Designing a nanobody against a Flavobacteriia AIG2-like protein

A glutamate sits just after a phenylalanine at the end of a helix, a charged side chain in a site rich in aromatic rings and isoleucines. It belongs to our target, a gamma-glutamylcyclotransferase AIG2-like domain-containing protein from Flavobacteriia. All the structures and binding outcomes described here are computed rather than measured.

The target sequence is: MEHLFVYGTLIPGQENDFVLKNIPGNWQKATTKGFFDAKGWHKTQGFPAVILDKNGETIHGYLFSSNEISKHWKKIDDFETIIYQRVLTTVFLENKTEILAYIYELNSSLAHGIQLQK

The starting binder, a 125-residue nanobody, is: EVQLVESGGGLVQPGGSLTLSCAASGFSIKYLNVAWYRQAPGKKRELVAGITYRGSTKYMDSVKGRFTISRDNAKNSVYLQMNSLRAEDTAVYYCATAPPQALRWGDGDGSGVLWGQGTLVTVSS

Here is the predicted structure of the unmutated complex.
């Protein structure tokens, strides 16, 4: 059983839900801690751009739990591109349970003012 | 090495044509949205044309019918065919990427995550 925290377009009914749609699993509301990107891309371009920080703001999303997601990490990683990186973080469920889940965090080498291209 | 490289710029007479290329290396464009921007001297950078990873396109009004954006994922490249060029098309042209989650094309400096170095297009007699 592995877990993926989703806070953007992979959520069922959202623009890119096809990525997870055929993977058996369960969805539930969840949160994590972090900050949205300093350039405001989540507001201006509509893509979720979170940098994890335990002292950050509450980031609302959903936990996807699956026994089969491990077969699909390469496909999901390819879809998220180099703009994100998959890392583990603590996720909080509505019943106050803490769980370790994967998340696609904004790639810090791209986000912290290091533009690979000018 | 992760980079975008524009090519195909040059000097052309009014009414002429150019094809710009944007080649990615070190990563795949398969799931990236890609756009062309341009910046003329003393002007703000502006969106010219964009193509989503699904193939949907957008053009600024002044280039509609003259410019065509396309992508070739097998060559890891995006192209801008520019026809019926005018003096006001003179600019440095940049390609830039956005993640597949980007729902809108942004304007100016905040529009893309990875940018090319630019290629100069000069339309002059």
């Amino acid at each position: 059983m592995e877990h993926l925290f989703v806070y953007g377009t992979l959520i069922p009914g959202q623009e890119n839900d096809f990525v997870l749609k055929n993977i058996p699993g369960n969805w539930q509301k969840a949160t994590t801690k972090g900050f949205f990107d300093a350039k405001g891309w989540h507001k201006t371009q509509g893509f979720p751009a979170v940098i994890l920080d335990k002292n950050g703001e509450t980031i609302h999303g959903y936990l996807f739990s699956s026994n089969e997601i491990s077969k699909h990490w390469k496909k999901i990683d390819d879809f998220e591109t180099i703009i994100y990186q998959r890392v583990l973080t603590t996720v909080f469920l509505e019943n106050k349970t803490e769980i370790l889940a994967y998340i696609y965090e904004l790639n810090s080498s791209l986000a912290h003012g290091i533009q690979l291209q000018k | 090495e992760v980079q975008l490289v524009e090519s195909g710029g040059g000097l052309v007479q009014p009414g002429g044509s150019l094809t710009l290329s944007c080649a990615a290396s070190g990563f795949s464009i398969k799931y990236l949205n890609v756009a062309w921007y341009r910046q003329a001297p003393g002007k703000k950078r502006e969106l010219v044309a964009g193509i989503t990873y699904r193939g949907s396109t957008k053009y600024m009004d002044s280039v509609k019918g003259r410019f065509t954006i396309s992508r070739d994922n097998a060559k890891n490249s995006v192209y801008l065919q520019m026809n019926s060029l005018r003096a006001e098309d003179t600019a440095v042209y940049y390609c830039a990427t956005a993640p597949p989650q980007a729902l809108r094309w942004g304007d100016g400096d905040g529009s893309g995550v990875l940018w090319g170095q630019g290629t100069l297009v000069t339309v002059s007699s």

Numbering runs sequentially along each chain, without an antibody scheme. The glutamate is the target's Glu80, and it starts out hydrogen bonded to Gln101 in CDR3, the nanobody's third binding loop. Nearby, the binder's Pro99 and Val113 rest against the target's Phe47 and Ile83. CDR1 lies along the target from Asp78 to Ile83, and CDR2 reaches its Glu15 and Asn16. In each round, a script mutates the running best.

Round 1 makes two CDR3 mutations, R104K and S111T, and the predicted association with the target is favored over that of the starting design. Lys104 gives up arginine's hydrogen bond to the backbone of the target's Lys43 but still pairs backbone to backbone with Gln45. Where Ser111 only grazes that glutamine, Thr111 bonds to it through its own backbone. The binder's Val2 and Leu4 also pick up contacts near the target's C-terminus. Both mutations carry forward, though neither can be credited alone.

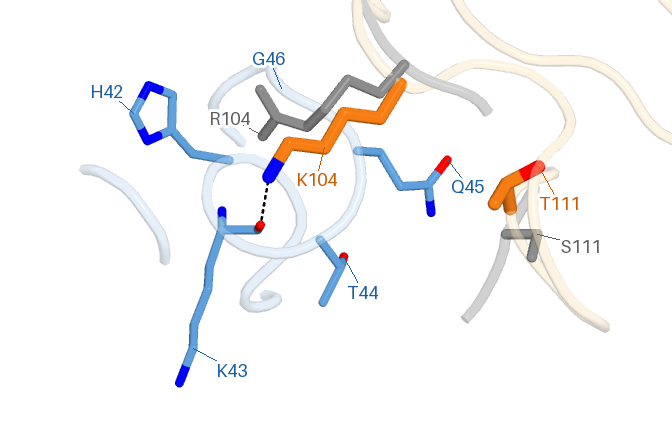
R104K and S111T near the target's Lys43, Thr44 and Gln45, with old side chains gray, new ones orange and target residues blue. Each close-up shows one of several predicted models, with close polar atoms joined by dashes; the description keeps to bonds found in a majority of the models.

Round 2 brings Q101H, and predicted affinity goes up. Glutamine bonds to the target's Glu80 and merely leans on Thr9. Histidine hydrogen bonds to both, while nestling against the target's Leu10, Pro48 and Tyr84. Its flat ring has two nitrogens, which plausibly lets it bridge two polar partners between greasy walls. The recent Val2 and Leu4 contacts disappear, but the backbone of the binder's Pro100 bonds to the target's Asn16. His101 is kept.

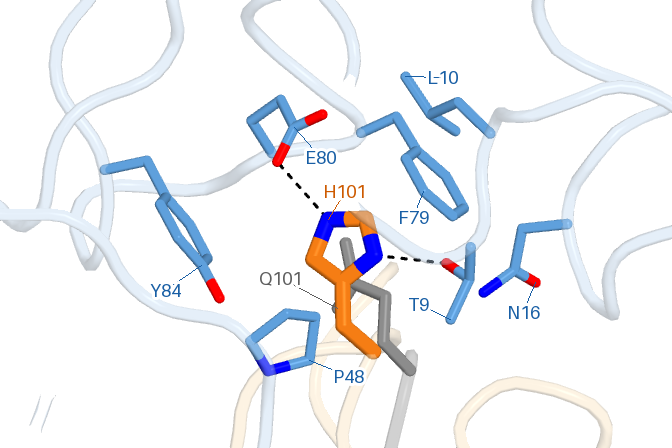
Q101H among the target's Thr9, Leu10, Glu80 and Tyr84.

In round 3, H101R probably impairs binding, and by a wide margin in the prediction. Arginine forms a salt bridge with the target's Glu80 and a hydrogen bond to Tyr7, but loses the Thr9 bond and the Leu10 contact. The binder's Leu103 also comes away from the target's Thr9 and Glu15. Complementary charge apparently cannot make up for a side chain too long for this pocket.

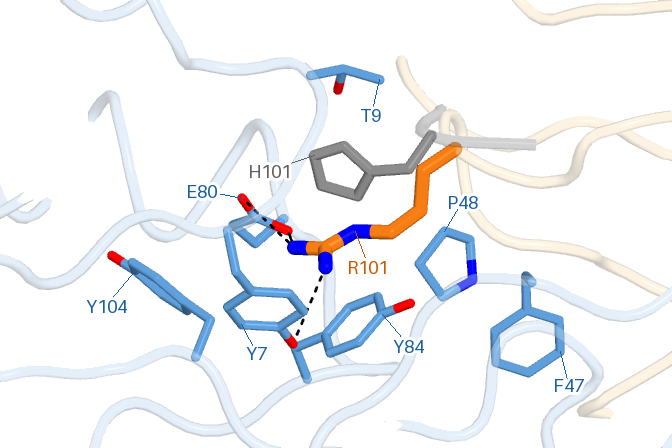
H101R with the target's Tyr7, Thr9, Glu80 and Tyr84.

For the binder carrying H101N in round 4, modelled association is strongly disfavored relative to the running best. Asparagine touches the target's Thr9 and Pro48 and hydrogen bonds to Tyr84, but makes neither of histidine's bonds to Thr9 and Glu80. It may be too short to span them. His101 stays.

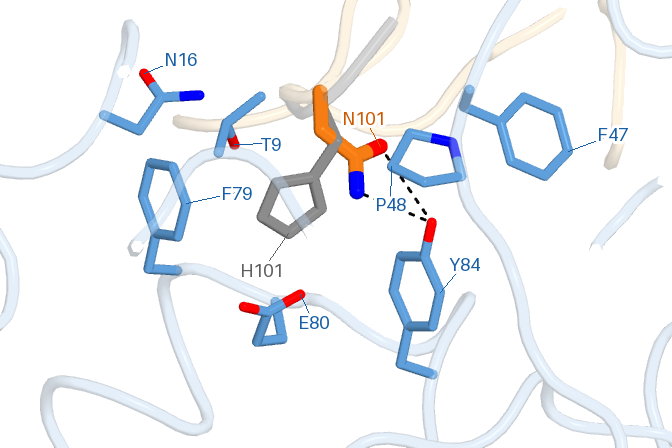
H101N with the target's Thr9, Pro48, Glu80 and Tyr84.

Round 5 tries L103R, further along CDR3, and computed affinity rises. Leucine lies against the target's Thr9 and Glu15 with nothing to offer their polar groups. Arginine keeps the Glu15 contact, adds a salt bridge to it and hydrogen bonds to Gln14, while its backbone pairs with that of the target's Gln45. A long, positive side chain seems well suited to this acidic, polar patch. Arg103 joins the running best.

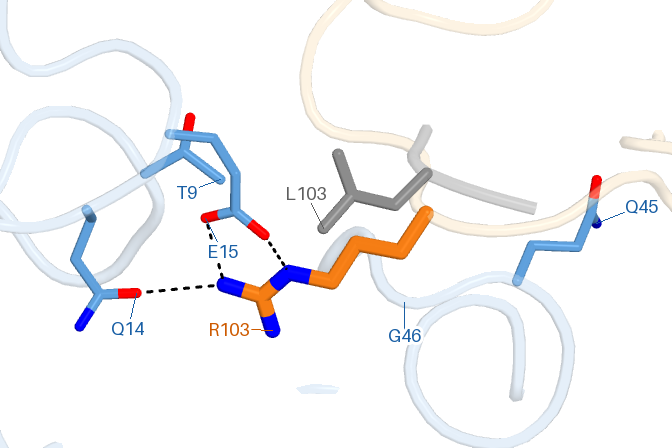
L103R beside the target's Gln14, Glu15 and Gln45.

W105P, in round 6, is expected to weaken binding. The CDR3 tryptophan only brushes the target's Gln45, and proline has no lasting contact, so little changes directly. However, the binder's Arg103 loses its hydrogen bonds to the target's Gln14 and Gln45. Proline restricts the backbone and may bend the loop enough to disturb that neighbor. Trp105 remains.

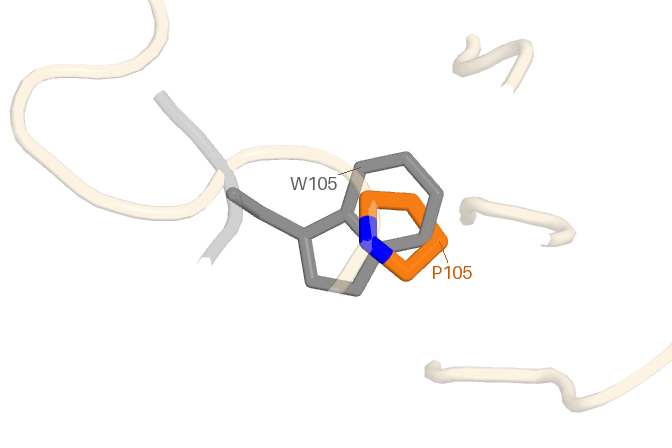
W105P, with the old binder laid onto the new pose and no target residue close enough to draw.

With D109E in round 7, predicted association is on par with the running best. This CDR3 aspartate has no stable partner, and the longer glutamate just skims the target's Gln117. Keeping the same charge at the fringe of the interface seems to matter little, and the mutation is not adopted.

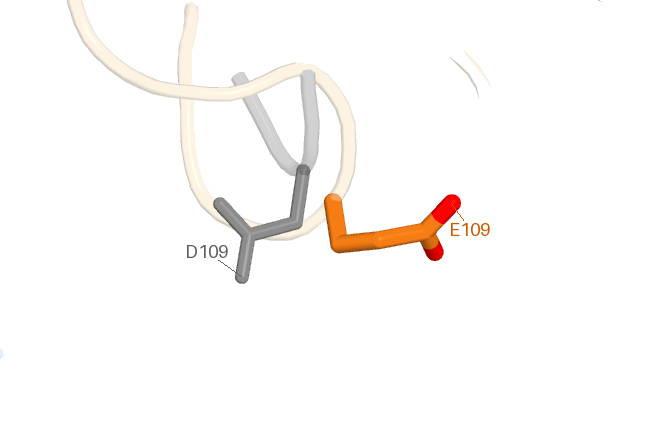
D109E, with no target residue near enough to be shown.

Round 8 introduces A102F, and modelled affinity goes down. Alanine sits against the target's Phe47, and phenylalanine extends that contact to Gly46. Its CDR3 neighbors lose out, though: His101 leaves the target's Phe79, Arg103 drops its backbone bond to Gln45, and Lys104 parts from Thr44. The ring likely crowds a closely fitted loop, so Ala102 is retained.

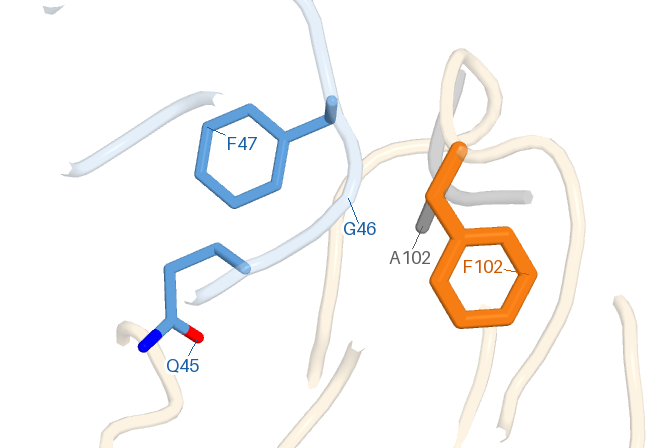
A102F next to the target's Gln45, Gly46 and Phe47.

Round 9 combines H101Q and K104G, which are predicted to impair binding severely. Gln101 makes only glancing contact with the pocket, without histidine's bonds to the target's Thr9 and Glu80. Gly104 loses lysine's packing against the target's Thr44 and Gln45, along with the backbone bond. Two attachment points loosen together, so this round alone cannot divide the blame. Both mutations are dropped.

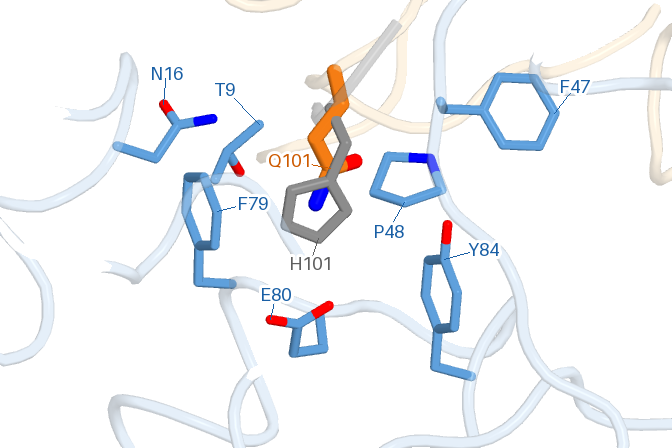
H101Q, one of the paired mutations, with the target's Thr9, Phe79, Glu80 and Tyr84.

For the binder carrying A98F and K104S in round 10, computed association is about level with the running best. In CDR3, Ala98 hardly reaches the target's Phe47 and Ile83, whereas Phe98 rests on Gln45. Ser104 preserves the backbone pairing with Gln45 and trades lysine's packing for a hydrogen bond to the backbone of the target's Thr44. The binder's Arg103 stops packing against Glu15. Gains and losses may cancel, and neither mutation is kept.

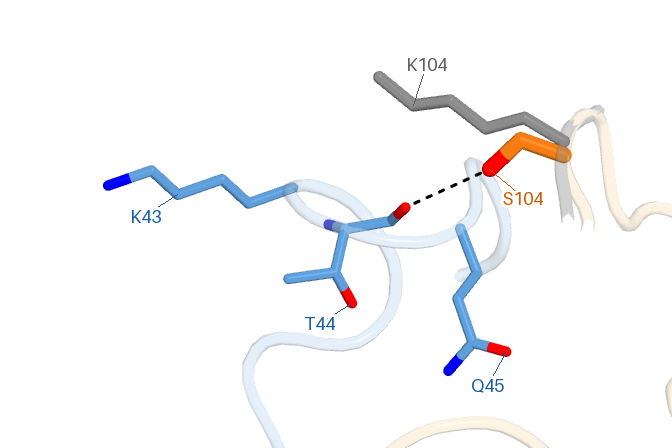
K104S beside the target's Lys43, Thr44 and Gln45.

Round 11 tests H101L, and predicted affinity falls sharply. No reliable pose emerges, so there are no new contacts to read. Leucine's side chain cannot replace histidine's hydrogen bonds to the target's Thr9 and Glu80, and leaving those groups without a partner is a plausible cause.

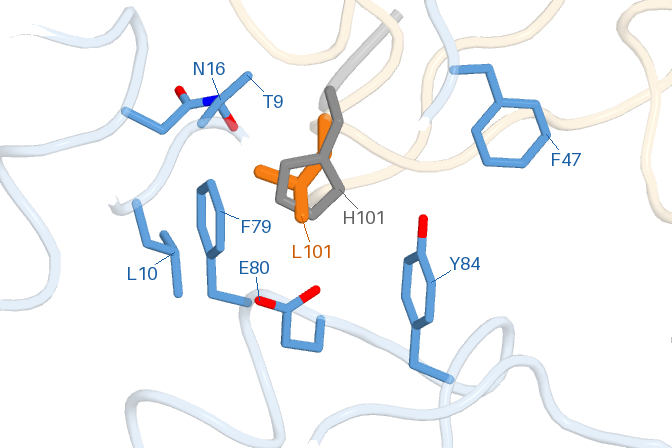
H101L with the target's Thr9, Leu10, Phe79 and Glu80.

In round 12, H101Q on its own is predicted to weaken binding. Glutamine bonds to the target's Glu80 but only touches Thr9, and it gives up the packing against Leu10, Phe79 and Tyr84. The binder's Arg54, Pro100 and Arg103 each lose a hydrogen bond too. The setback is milder than in round 9, suggesting that K104G adds a cost there, perhaps by making the loop more flexible. Histidine stays.

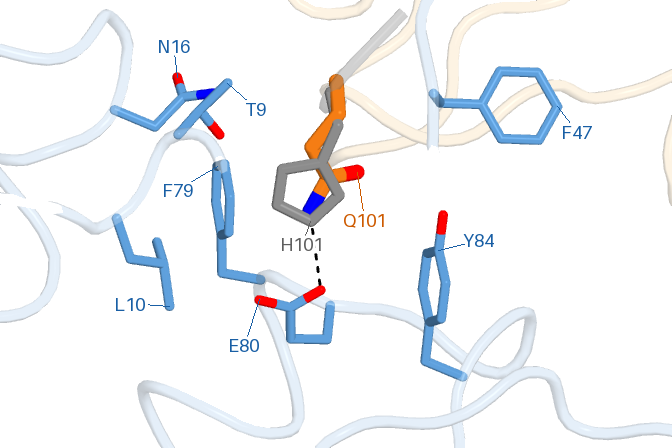
H101Q alone, with the target's Thr9, Leu10, Glu80 and Tyr84.

With F27Y and P99W in round 13, modelled association is heavily disfavored. In the running best, Phe27 of CDR1 covers the target's Ile82, and Pro99 of CDR3 fits against its Phe47, Ile83 and Tyr84. The mutant cannot be placed with confidence, so contacts do not explain the result. Replacing a compact proline with tryptophan is the more drastic change, but neither mutation is tested alone, and both are discarded.

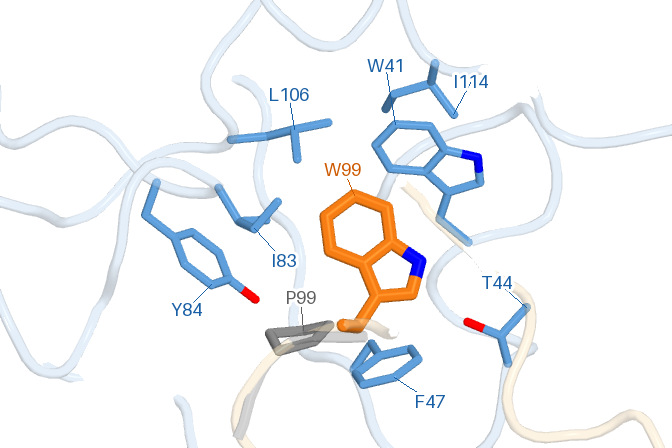
P99W with the target's Trp41, Phe47, Ile83 and Tyr84.

Round 14 makes T111D, and computed affinity stays flat. Threonine leans on the target's Gln45, while the aspartate uses its backbone to hydrogen bond with Trp41 and Gln45. These bonds may simply offset the lost packing or the cost of bringing a charge near the interface. Thr111 remains.

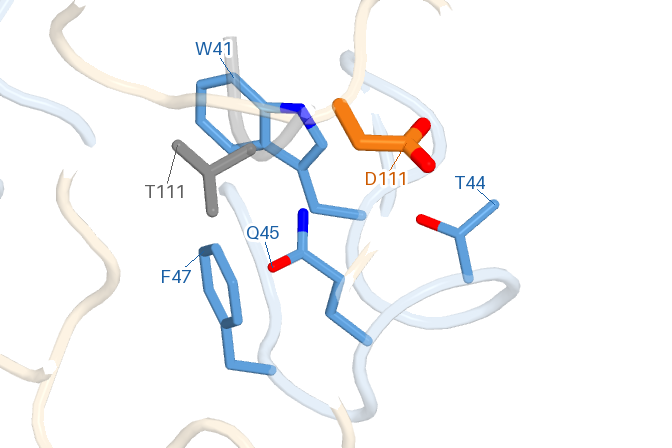
T111D near the target's Trp41, Thr44 and Gln45.

L114W, at the end of CDR3, is expected to impair binding in round 15. Leucine lightly touches the target's Ile82, Leu110 and Leu116, and tryptophan settles more firmly on Ile82. Meanwhile, the target's Gln45 loses its backbone bond with the binder's Lys104 and its contact with Thr111. The added bulk may shift the loop, and the mutation is left behind.

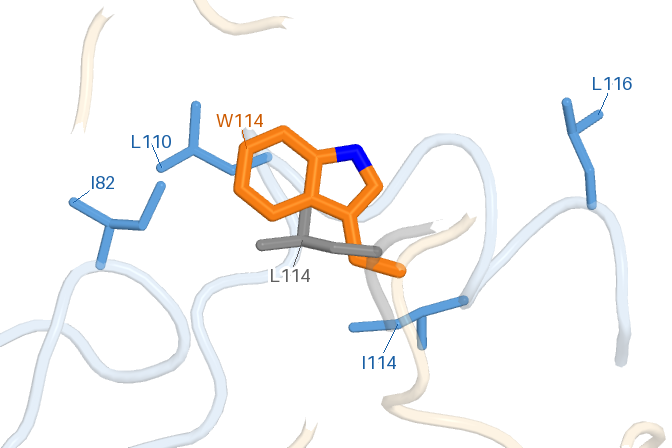
L114W with the target's Ile82, Leu110 and Leu116.

For the binder carrying P100L in round 16, predicted association is far less favorable than for the running best. This CDR3 proline lies against the target's Phe79 and bonds to Asn16 through its backbone. The leucine variant yields no trustworthy pose, leaving the cause uncertain, though proline's rigidity may help aim the adjacent His101. Pro100 is retained.

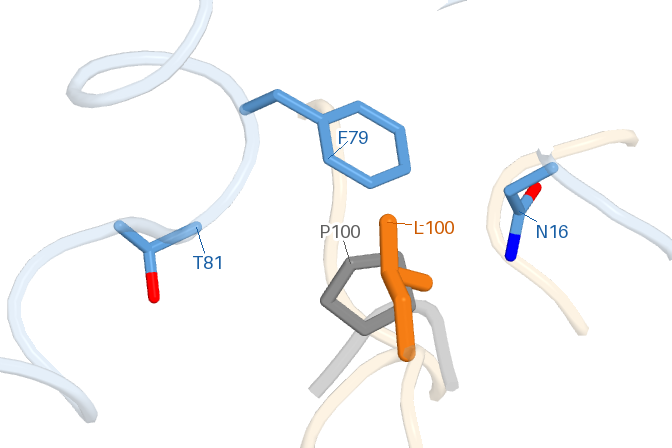
P100L with the target's Asn16, Phe79 and Thr81.

Round 17 puts L32N into CDR1, and modelled affinity drops. Leucine contacts both Thr81 and Ile83 on the target, while asparagine keeps only Thr81. A polar amide is presumably a poor partner for isoleucine, and a new backbone bond from the binder's Thr111 to the target's Gln45 does not compensate. Leu32 stays.

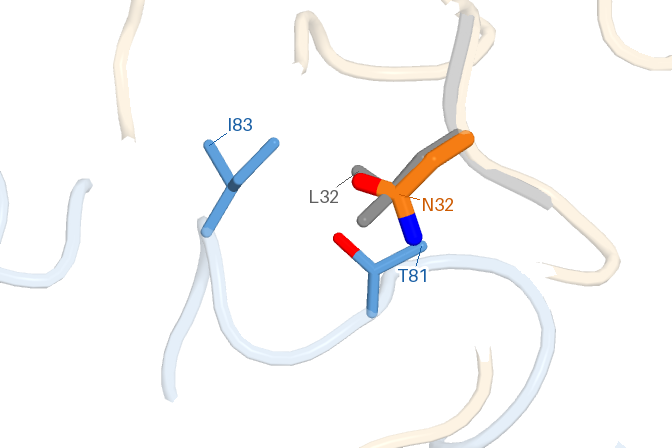
L32N beside the target's Thr81 and Ile83.

The best design overall is the one from round 5, carrying Q101H, L103R, R104K and S111T. It is predicted to bind far better than the starting nanobody, and its interface is modelled with confidence.

Its sequence is: EVQLVESGGGLVQPGGSLTLSCAASGFSIKYLNVAWYRQAPGKKRELVAGITYRGSTKYMDSVKGRFTISRDNAKNSVYLQMNSLRAEDTAVYYCATAPPHARKWGDGDGTGVLWGQGTLVTVSS

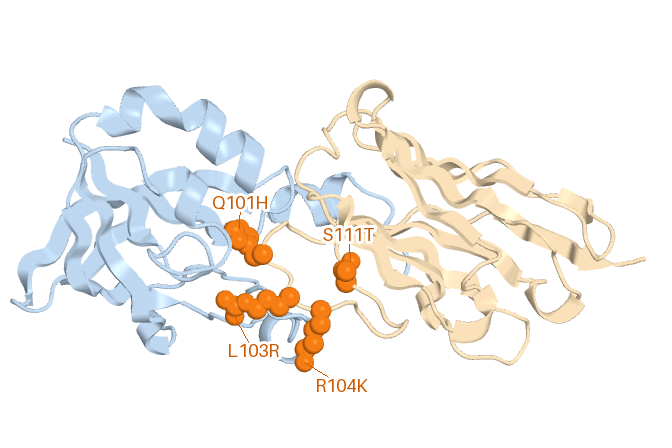
The whole final complex, with the target pale blue, the binder pale orange and side chains that differ from the start as orange spheres.

The predictions favor a binder whose CDR3 fits closely from position 99 to 104. At 101 they prefer histidine, the only residue tried that hydrogen bonds to both Thr9 and Glu80 on the target. At 103 they prefer arginine to leucine, facing the target's Gln14 and Glu15. Position 104 seems to need its backbone pairing with the target's Gln45 more than a particular side chain: arginine, lysine and serine can all support it, while the glycine variant does not.

Around those polar contacts, the favored design keeps compact residues, Pro99, Pro100 and Ala102, against the target's aromatic rings, and hydrophobic ones, Phe27, Leu32 and Val113, over its Ile82 and Ile83. Positions 109 and 111 tolerate the changes tried. The predictions argue against replacing His101 or Pro100, adding bulk at 102 or 114, putting proline at 105, or making 32 polar. A new local contact appears to be worth little if it pulls the rest of the loop out of place.